# Designing an antibody Fv against catfish CRADD

The target is death domain-containing protein CRADD isoform X3, from Ictalurus punctatus.

Target sequence: MEPKHRDLLRAQRLHLCEQLVVDETIVQYLYQEDILTEGQVEEIQSQKSNKNKTLLLLSILPNRGPNAFNVFVQSLEQDFPWIKEKLLLLADEDEQDGGRGTELSNTTGEQNSPSACFEATGVSFGDSV

Starting Fv, with each chain numbered sequentially: VH: QVQLVQSGAEVKKPGASVKVSCKASGYSFLRSFIHWVRQAPGQGLEYMGWILPRNGFTNYAQKFQGRVTMTRDTSISTVYMEVRRLRSDDTAVYYCATVYNSDQVWGQGTLVTVSS VL: DIVMTQSPSSLSASVGDRVTITCRASQNELIYIHWYQHEPGKAPKLLIYANDNLDGGVTSRFSGSGSGTDFTLTISTLQPEDFATYYCLQQSSNLRTFGGGTKVDIK

Here is the predicted structure of the unmutated complex.
């Protein structure tokens, strides 16, 4: 995984634990695309809470090769397109600001405050669905 | 353009089986989930389950476990949903659906009528 | 499976009325609620996704709210085209389930 994507997932860890539902659509897609091993799928499925599934997934992904971030984002397309779009927007903001510093300096509370600590870019999430 | 085109209406007797097809076009069929939803006359919408076409993985709602089978033919970008041991209360319109590029795409629906 | 209890099952309203429809989940988990409008013979239409996000091209008369186990769809000023059946759909770590539906009829 590229350092910029590792830093993004690290900065968004709390938000993802609060917002992401790690269901079978995500897990089976990641297995199909060779991001998760069968053992890792079983480990994730064995977690008793969604928070623990999410934490475990986020600990595995950085070590799953150069395509892990892109395939993870693709796994969200079907059932969590609003989370996918948020991650892509934040990844694009990091590139515009010359790196990960903006994400590390921001509070992780953007998802917790609908009035948002980030300025609206004019991209409408509602129009894309 | 992304489309899901379903097979035509069917009339079946109780105890028979029905197999509804859903042909996908205009997107990456192998990397998308196909969901199935039905509605009986005068009833609400009922979620049935999904299939992931590349590897054929499925997940069924508990009510349908053991009676429903979803399969695919990747050479023609088509999924199938089969209901076995049909009862009169399986009379419904059956829909396939997917998400592409954050847009929901629904098939036109297939009416299955179960009557003696 | 999570049971969604949707209420009311039906209501009669006039054009211009404010309409409120509720869904309650049987379990307190991380749940996203999607709201659909459905007319017989047509595919369901997404109105609200992930509790409170308006789908593209949907009129702002529709709004969603709620968290935990209690969720609400509101139509602020009912229009003639809004007479339909409305469904909540829960999305969680469990497989999806629909609420029983709410039929909105003209008074």
């Amino acid at each position: 995984m590229e350092p910029k994507h590792r830093d993004l997932l690290r900065a968004q860890r709390l938000h993802l634990c609060e917002q992401l539902v790690v269901d079978e659509t995500i897990v089976q897609y990641l297995y199909q695309e060779d991001i998760l091993t069968e053992g890792q799928v079983e480990e994730i499925q064995s977690q008793k809470s969604n928070k623990n599934k999410t934490l475990l997934l986020l600990s595995i992904l950085p070590n799953r090769g150069p395509n892990a971030f892109n395939v993870f984002v693709q796994s969200l397309e079907q059932d969590f397109p609003w989370i996918k779009e948020k991650l892509l927007l934040l990844a694009d903001e990091d590139e515009q600001d010359g790196g990960r510093g903006t994400e590390l300096s921001n509070t992780t509370g953007e998802q917790n405050s609908p009035s948002a600590c980030f300025e609206a870019t004019g991209v409408s999430f509602g129009d894309s669905v | 353009q992304v489309q899901l085109v379903q097979s035509g209406a069917e009339v079946k007797k109780p105890g028979a089986s029905v197999k509804v097809s859903c042909k996908a076009s205009g997107y990456s069929f192998l990397r998308s989930f196909i969901h199935w939803v039905r509605q009986a006359p005068g009833q609400g919408l009922e979620y049935m389950g999904w299939i992931l076409p590349r590897n054929g993985f499925t997940n069924y709602a508990q009510k349908f476990q053991g009676r429903v089978t979803m399969t695919r033919d990747t050479s023609i970008s088509t999924v199938y949903m089969e209901v076995r041991r049909l009862r009169s209360d399986d009379t419904a319109v059956y829909y396939c659906a997917t998400v592409y590029n954050s847009d929901q795409v629904w098939g036109q629906g297939t009416l299955v009528t179960v009557s003696s | 499976d999570i049971v969604m209890t949707q209420s009311p099952s039906s209501l009669s309203a006039s054009v211009g009325d404010r309409v409120t429809i509720t869904c309650r989940a049987s379990q307190n988990e991380l749940i996203y609620i999607h709201w659909y409008q459905h007319e017989p013979g047509k595919a369901p239409k997404l109105l609200i996704y992930a509790n409170d996000n308006l789908d593209g091209g949907v009129t702002s008369r529709f709004s969603g709210s709620g968290s935990g186990t209690d969720f609400t769809l509101t139509i602020s000023t009912l229009q003639p085209e809004d007479f339909a059946t409305y469904y909540c759909l829960q999305q969680s770590s469990n497989l999806r389930t629909f609420g029983g539906g709410t039929k909105v009829d003209i008074k």

All structures and outcomes described here are computed predictions, and none comes from an experiment.

## The heavy chain loops around Q28 and Q32

The first step, H:R54G/H:F57Y, is expected to help. (H: and L: mark the antibody's heavy and light chains; target residues have no prefix.) Glycine gives up the arginine's salt bridge with E33 and most of its contact with Q32, while the tyrosine stays against Q28 but leaves Y31. In return, the backbone of H:N55 hydrogen-bonds to Q32 and L:N94 reaches E24. A flexible glycine may let the loop settle closer, though neither change is tested alone. This design becomes the current lead, on which the next steps build.

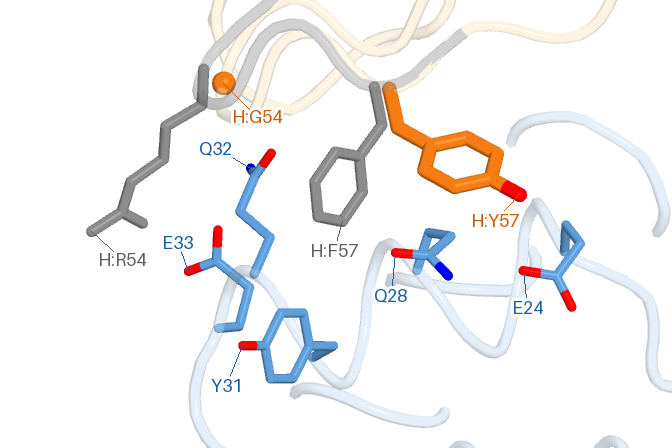
H:F57Y and H:R54G near E24, Q28, Y31, Q32 and E33, with old side chains in gray, new ones in orange and target residues in blue. Each close-up shows one of several predicted models, with close polar atoms joined by dashes; the text goes by what most predictions agree on, which may be fewer bonds.

Next comes H:L52N/H:N101K, which is predicted to destabilize the complex severely. The leucine lies across Q28, Y29 and Q32, whereas the polar asparagine only grazes Q32. In CDR-H3, position 101 loses its backbone hydrogen bond to E77, and the lysine forms no salt bridge to compensate. The antibody shifts and H:L30 lets go of Q32, so the pair is dropped.

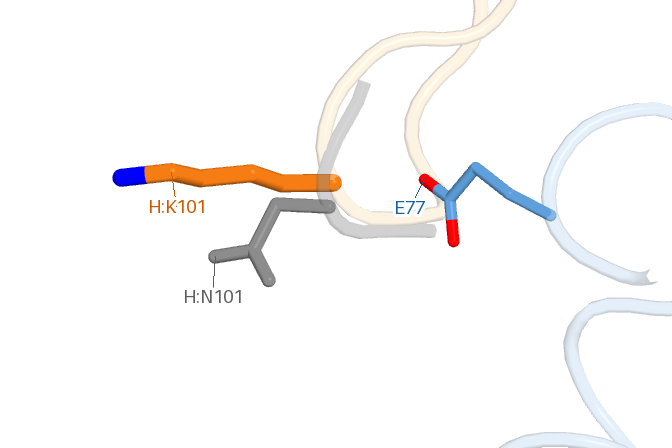
H:N101K beside the target's E77.

H:F33I/H:G54D is expected to reduce affinity sharply. Isoleucine still reaches T25 and Q78 but loses the ring's contact with Y29. The aspartate hydrogen-bonds to Q32, at the price of placing a negative charge close to E33. Repulsion and poorer packing could both contribute, and H:L30 and H:L52 lose their hold on Q32 as well.

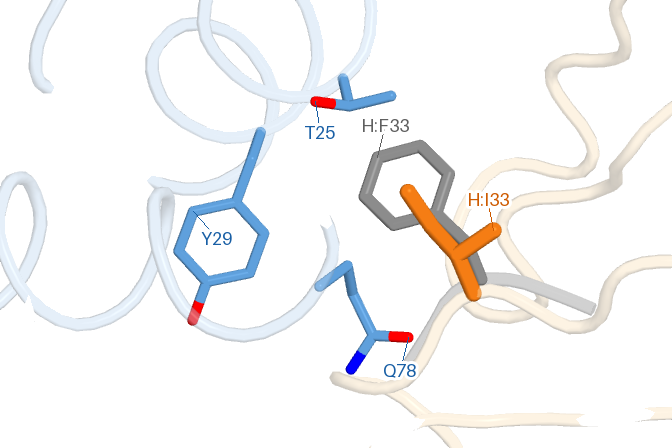
H:F33I with T25, Y29 and Q78.

With H:S32H/H:Y57S, the prediction is harmless, and the current lead stays. Histidine gives up the serine's hydrogen bond to Q78, while the small serine at H:57 still rests against Q28. That contact apparently does not require an aromatic ring.

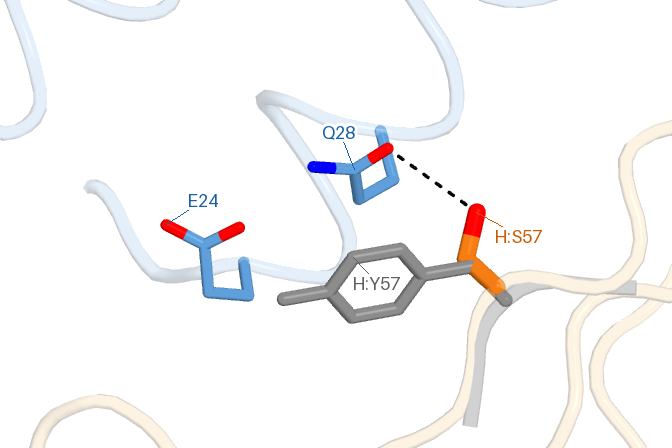
H:Y57S next to E24 and Q28.

## The light chain edge and the center of the site

H:Y57N/L:Y32M is expected to hurt. Asparagine turns the Q28 contact into a hydrogen bond. In CDR-L1, the tyrosine bonds to the backbone of Q19 and lies against Q19, F80 and W82, but methionine keeps only F80, and L:H34 slips off W82 too. Since H:57 has just tolerated a small polar residue, the loss of L:Y32 is the likelier cause.

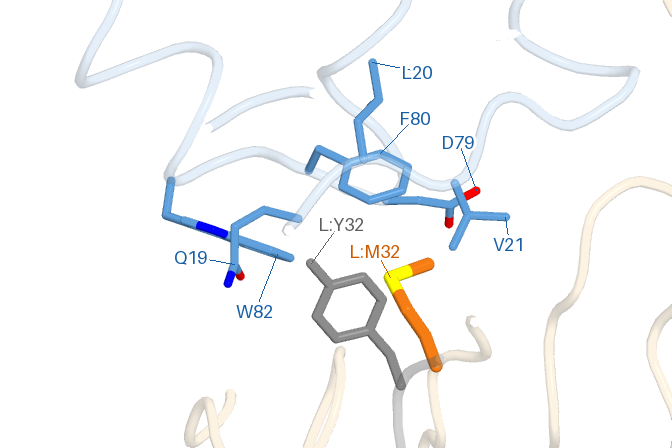
L:Y32M among Q19, V21, F80 and W82.

The following step, H:N55T/L:S93P, is predicted to stabilize the complex. Threonine preserves the backbone hydrogen bond to Q32 and adds packing against it. Proline replaces a serine that only brushes V21, D23 and K53, and gives V21 a nonpolar partner. As the antibody adjusts, H:H35 bonds to Q78 and L:N94 meets D23. A closer fit on both chains plausibly explains the gain, and both changes enter the current lead.

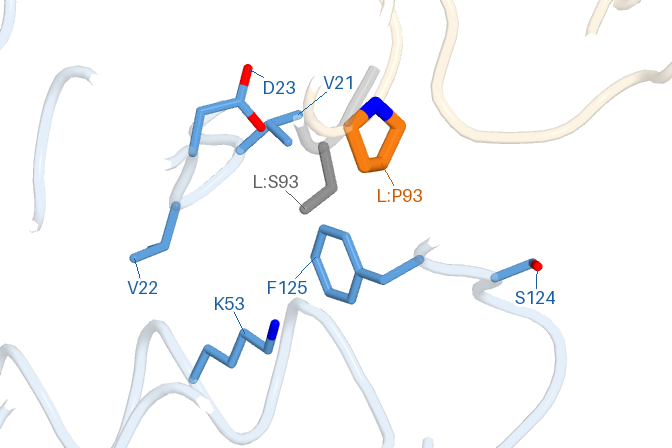
L:S93P near V21, D23 and K53.

For H:F33R/H:T55H, the expectation is a steep drop in affinity. The arginine forms salt bridges with D23 and D79 and a hydrogen bond to T25, but in a different binding orientation, without the ring's packing against T25, Y29 and Q78. Histidine loses the threonine's grip on Q32. New salt bridges can look attractive while the arrangement around them comes apart.

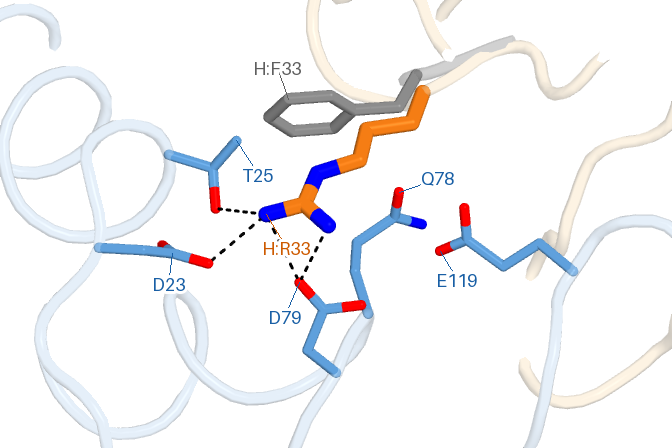
H:F33R with D23, T25, Q78 and D79, the old binder overlaid on the new pose.

H:R31K/H:F33H is predicted to be helpful. Lysine does what arginine did, touching Y29 and forming a salt bridge with E33. Histidine keeps a flat ring against T25, Y29 and Q78 and adds a hydrogen bond to the T25 backbone, which may suit this partly polar patch. Bonds also form from H:S32 to Q78 and from H:S102 to E77. Although the credit cannot be divided, the pair is carried forward in the current lead.

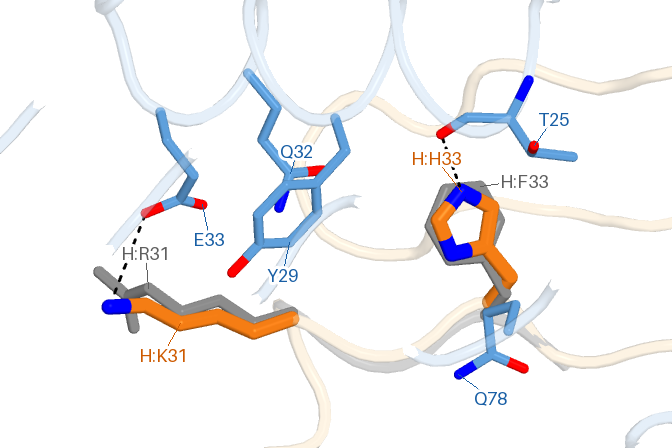
H:F33H and H:R31K with T25, Y29, Q32, E33 and Q78.

## CDR-H3 and the light chain near V21

The combination H:V99T/L:I31M is expected to hurt badly. Threonine, similar to valine in shape but more polar, keeps the backbone bond and packing at Q78 while losing E77. Neither residue at L:31 touches the target consistently. The antibody shifts, and contacts from H:H35 to Q78, H:W50 to Q28 and L:N94 to D23 disappear. The local differences alone seem too small to explain the result.

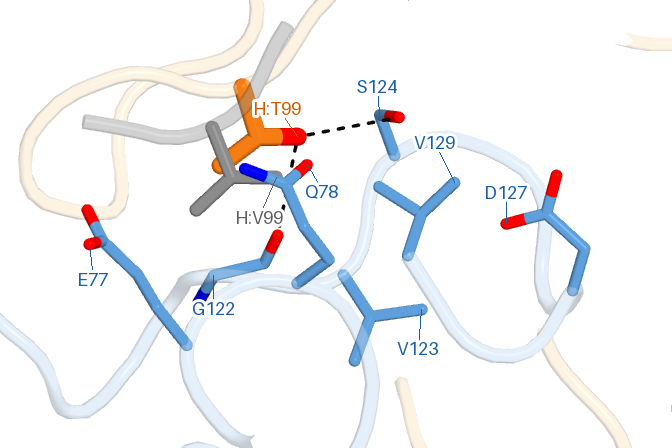
H:V99T beside E77 and Q78.

L:I31M/L:Q91H is predicted to leave affinity about where it is. This time the methionine reaches V21. Histidine, replacing a glutamine that only skims D79 and F80, nestles against V21, D79 and F80 and bonds to D23. Across the site, however, H:S102 loses its bond to K84 and its packing with E85. The gains and losses may cancel, and the pair is not kept.

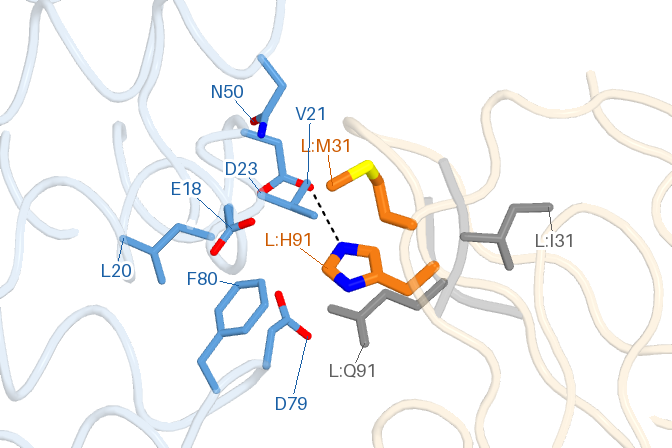
L:Q91H and L:I31M near V21, D23, D79 and F80.

H:L30T/H:V99T also comes out as harmless in the prediction, leaving the current lead in place. H:30 binds Q32 through its backbone, which threonine supplies equally well, and H:T99 now retains both E77 and Q78. H:V99T and L:I31M have each been tolerated with another partner, so their earlier result cannot be pinned on either alone.

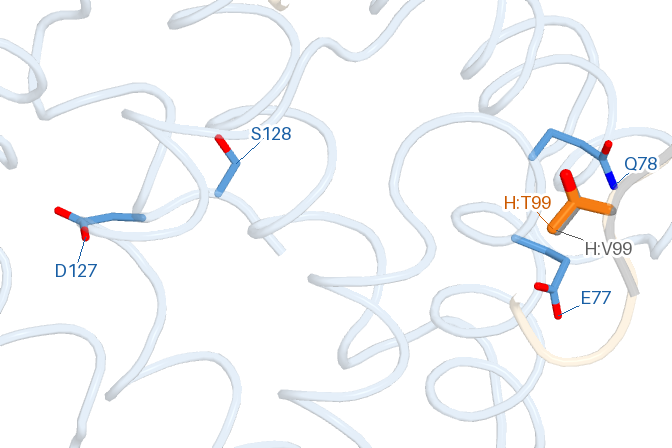
H:V99T with E77 and Q78.

Little effect is expected from H:Y100H/L:I31V, and it is not adopted. Either ring at H:100 makes only glancing contact with E77, and neither branched residue at L:31 holds on to the target. H:S102 loses its bond to K84 at no apparent cost.

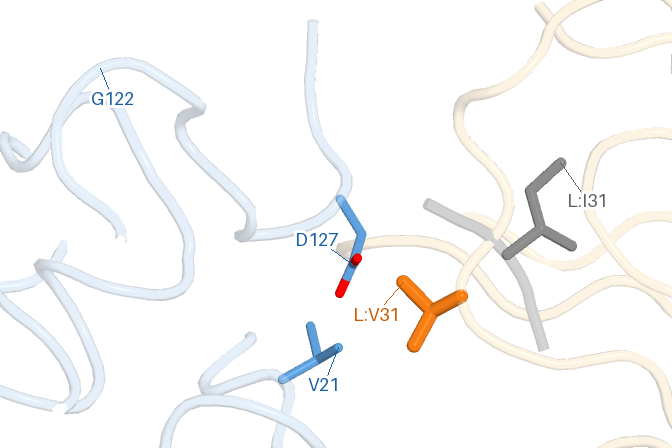
L:I31V, with V21 among the target residues drawn.

## CDR-H2, CDR-H3 and their neighbors

H:L52F/H:G54H is predicted to be very harmful. Phenylalanine covers the same Q28, Y29 and Q32 as leucine, and histidine trades the glycine's backbone bond for its own bonding and packing with Q32. The losses fall in CDR-H1, where H:L30 loses its bond to Q32, H:K31 its packing with E33, and H:H33 its bond to T25. The added bulk may push that neighboring loop out of place.

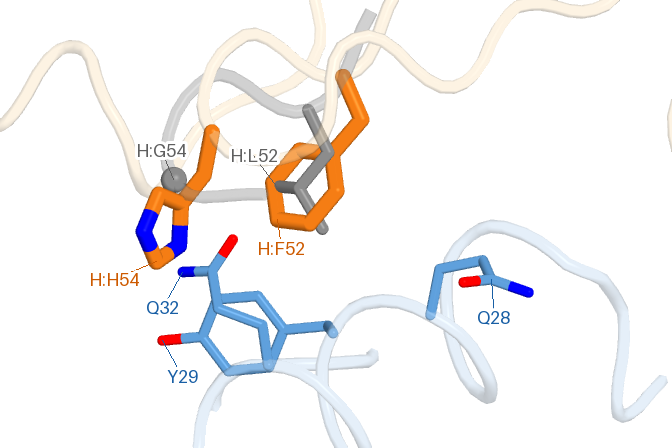
H:L52F and H:G54H against Q28, Y29 and Q32.

The step H:V99I/L:L89N is expected neither to help nor to hurt, so the current lead stands. Isoleucine reproduces the valine's contacts with E77 and Q78, including the backbone bond. L:89 has no lasting contact with the target as either leucine or asparagine.

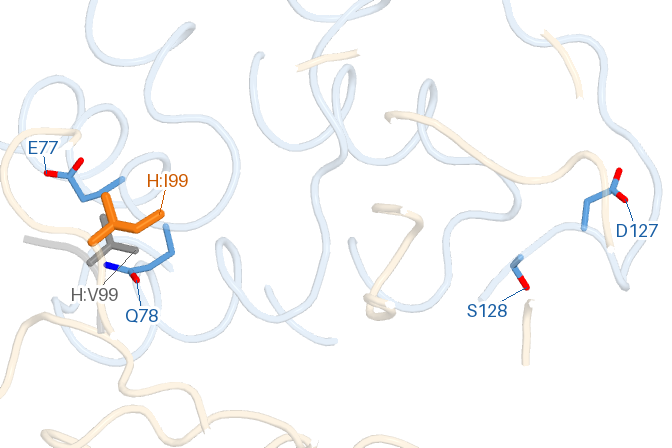
H:V99I next to E77 and Q78.

H:Y57K/L:N94K is expected to reduce affinity, even though it puts positive charges near an acidic patch. H:K57 stays against Q28 but loses the hydrogen bond that the tyrosine makes to E24 in the current lead. L:N94 fits against D23 and E24 with hydrogen bonds to both, and its lysine replacement keeps none of this. A short polar side chain seems to matter more here than opposite charge.

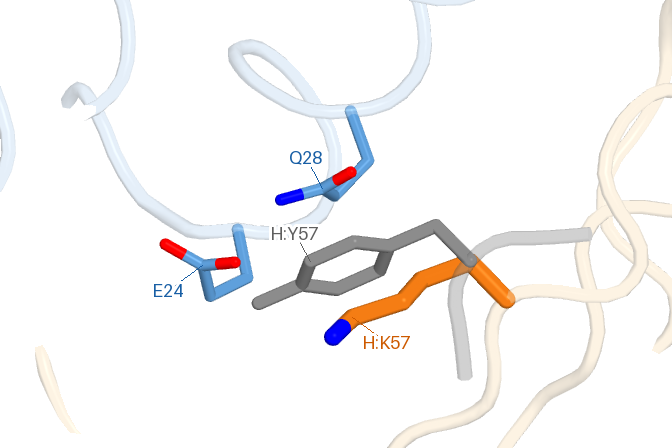
H:Y57K near E24 and Q28.

With H:N101Y/H:Q104Y, the complex is predicted to be strongly destabilized. Both original residues have little or no contact with the target. H:Y101 gains a backbone bond to E77, while H:Y104 just brushes Q78. Meanwhile H:H33 loses Y29, H:W50 loses Q28 and H:S102 loses its bond to K84. Two large rings may reshape CDR-H3 enough to unseat the heavy chain.

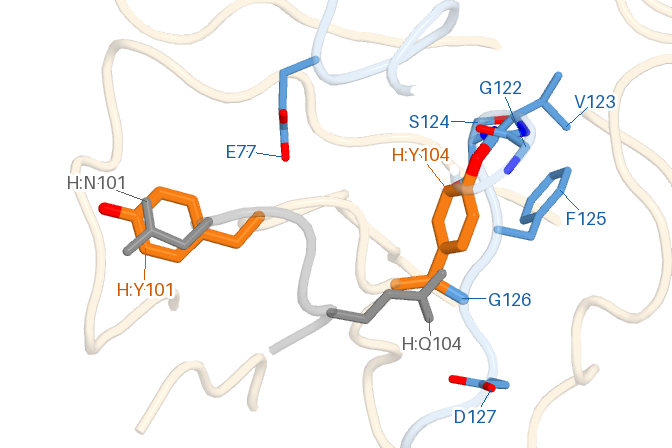
H:Q104Y and H:N101Y, with E77 and the target's G122 to D127.

H:K31I/H:Y57L is expected to weaken binding greatly. Isoleucine still touches Y29 but cannot form the salt bridge with E33, and leucine keeps Q28 but cannot bond to E24. H:W50 also loses T25, and L:N94 its bond to D23. Given the earlier tolerance of serine at H:57, the missing charge at H:31 is a plausible cause, though it is not isolated.

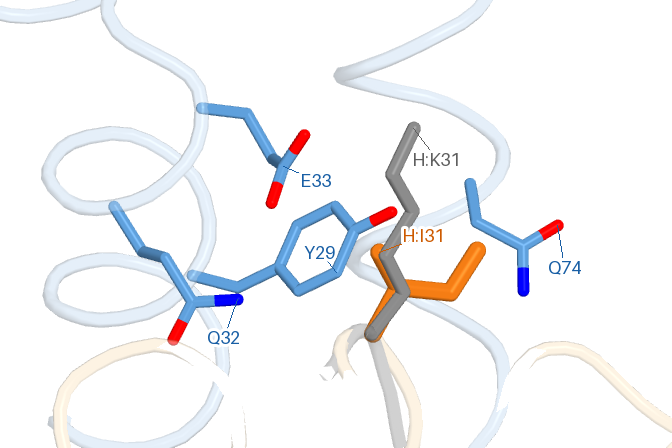
H:K31I with Y29, Q32 and E33.

## What the target wants

The best design overall is the lead that emerges from the H:R31K/H:F33H step, and it also carries H:R54G, H:N55T, H:F57Y and L:S93P. It is predicted to bind far better than the starting Fv, with a confidently modelled interface.

Final sequence: VH: QVQLVQSGAEVKKPGASVKVSCKASGYSFLKSHIHWVRQAPGQGLEYMGWILPGTGYTNYAQKFQGRVTMTRDTSISTVYMEVRRLRSDDTAVYYCATVYNSDQVWGQGTLVTVSS VL: DIVMTQSPSSLSASVGDRVTITCRASQNELIYIHWYQHEPGKAPKLLIYANDNLDGGVTSRFSGSGSGTDFTLTISTLQPEDFATYYCLQQSPNLRTFGGGTKVDIK

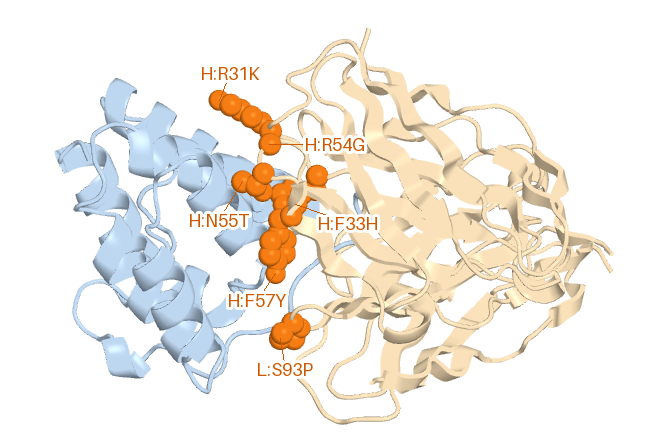
The final complex, with the target in pale blue, the binder in pale orange and the side chains that differ from the start as orange spheres.

Because the changes come in pairs, the preferences at single positions are inferences. At the center, the predictions favor a flat ring at H:33 against T25, Y29 and Q78, ideally one that can hydrogen-bond, as histidine does. They favor a positive charge at H:31 for E33 and a compact CDR-H2 around Q32, with leucine at H:52, glycine at H:54 and threonine at H:55. H:W50 and H:Y57 cover E24 and Q28. A branched residue at H:99 suits E77 and Q78, with H:S32, H:H35 and H:S102 supplying hydrogen bonds nearby.

On the light chain, the predictions favor tyrosine at L:32 for Q19, F80 and W82, proline at L:93 for V21, and asparagine at L:94 for D23 and E24. L:H34, L:Y49 and L:A50 surround W82, and L:R96 pairs with D79, although none of those four is varied.

The modelled results argue against bulk at H:52 and H:54, a negative charge beside E33, and large side chains at H:101 and H:104. They also discourage adding arginine or lysine simply because the target is acidic, especially in place of a residue that already fits closely.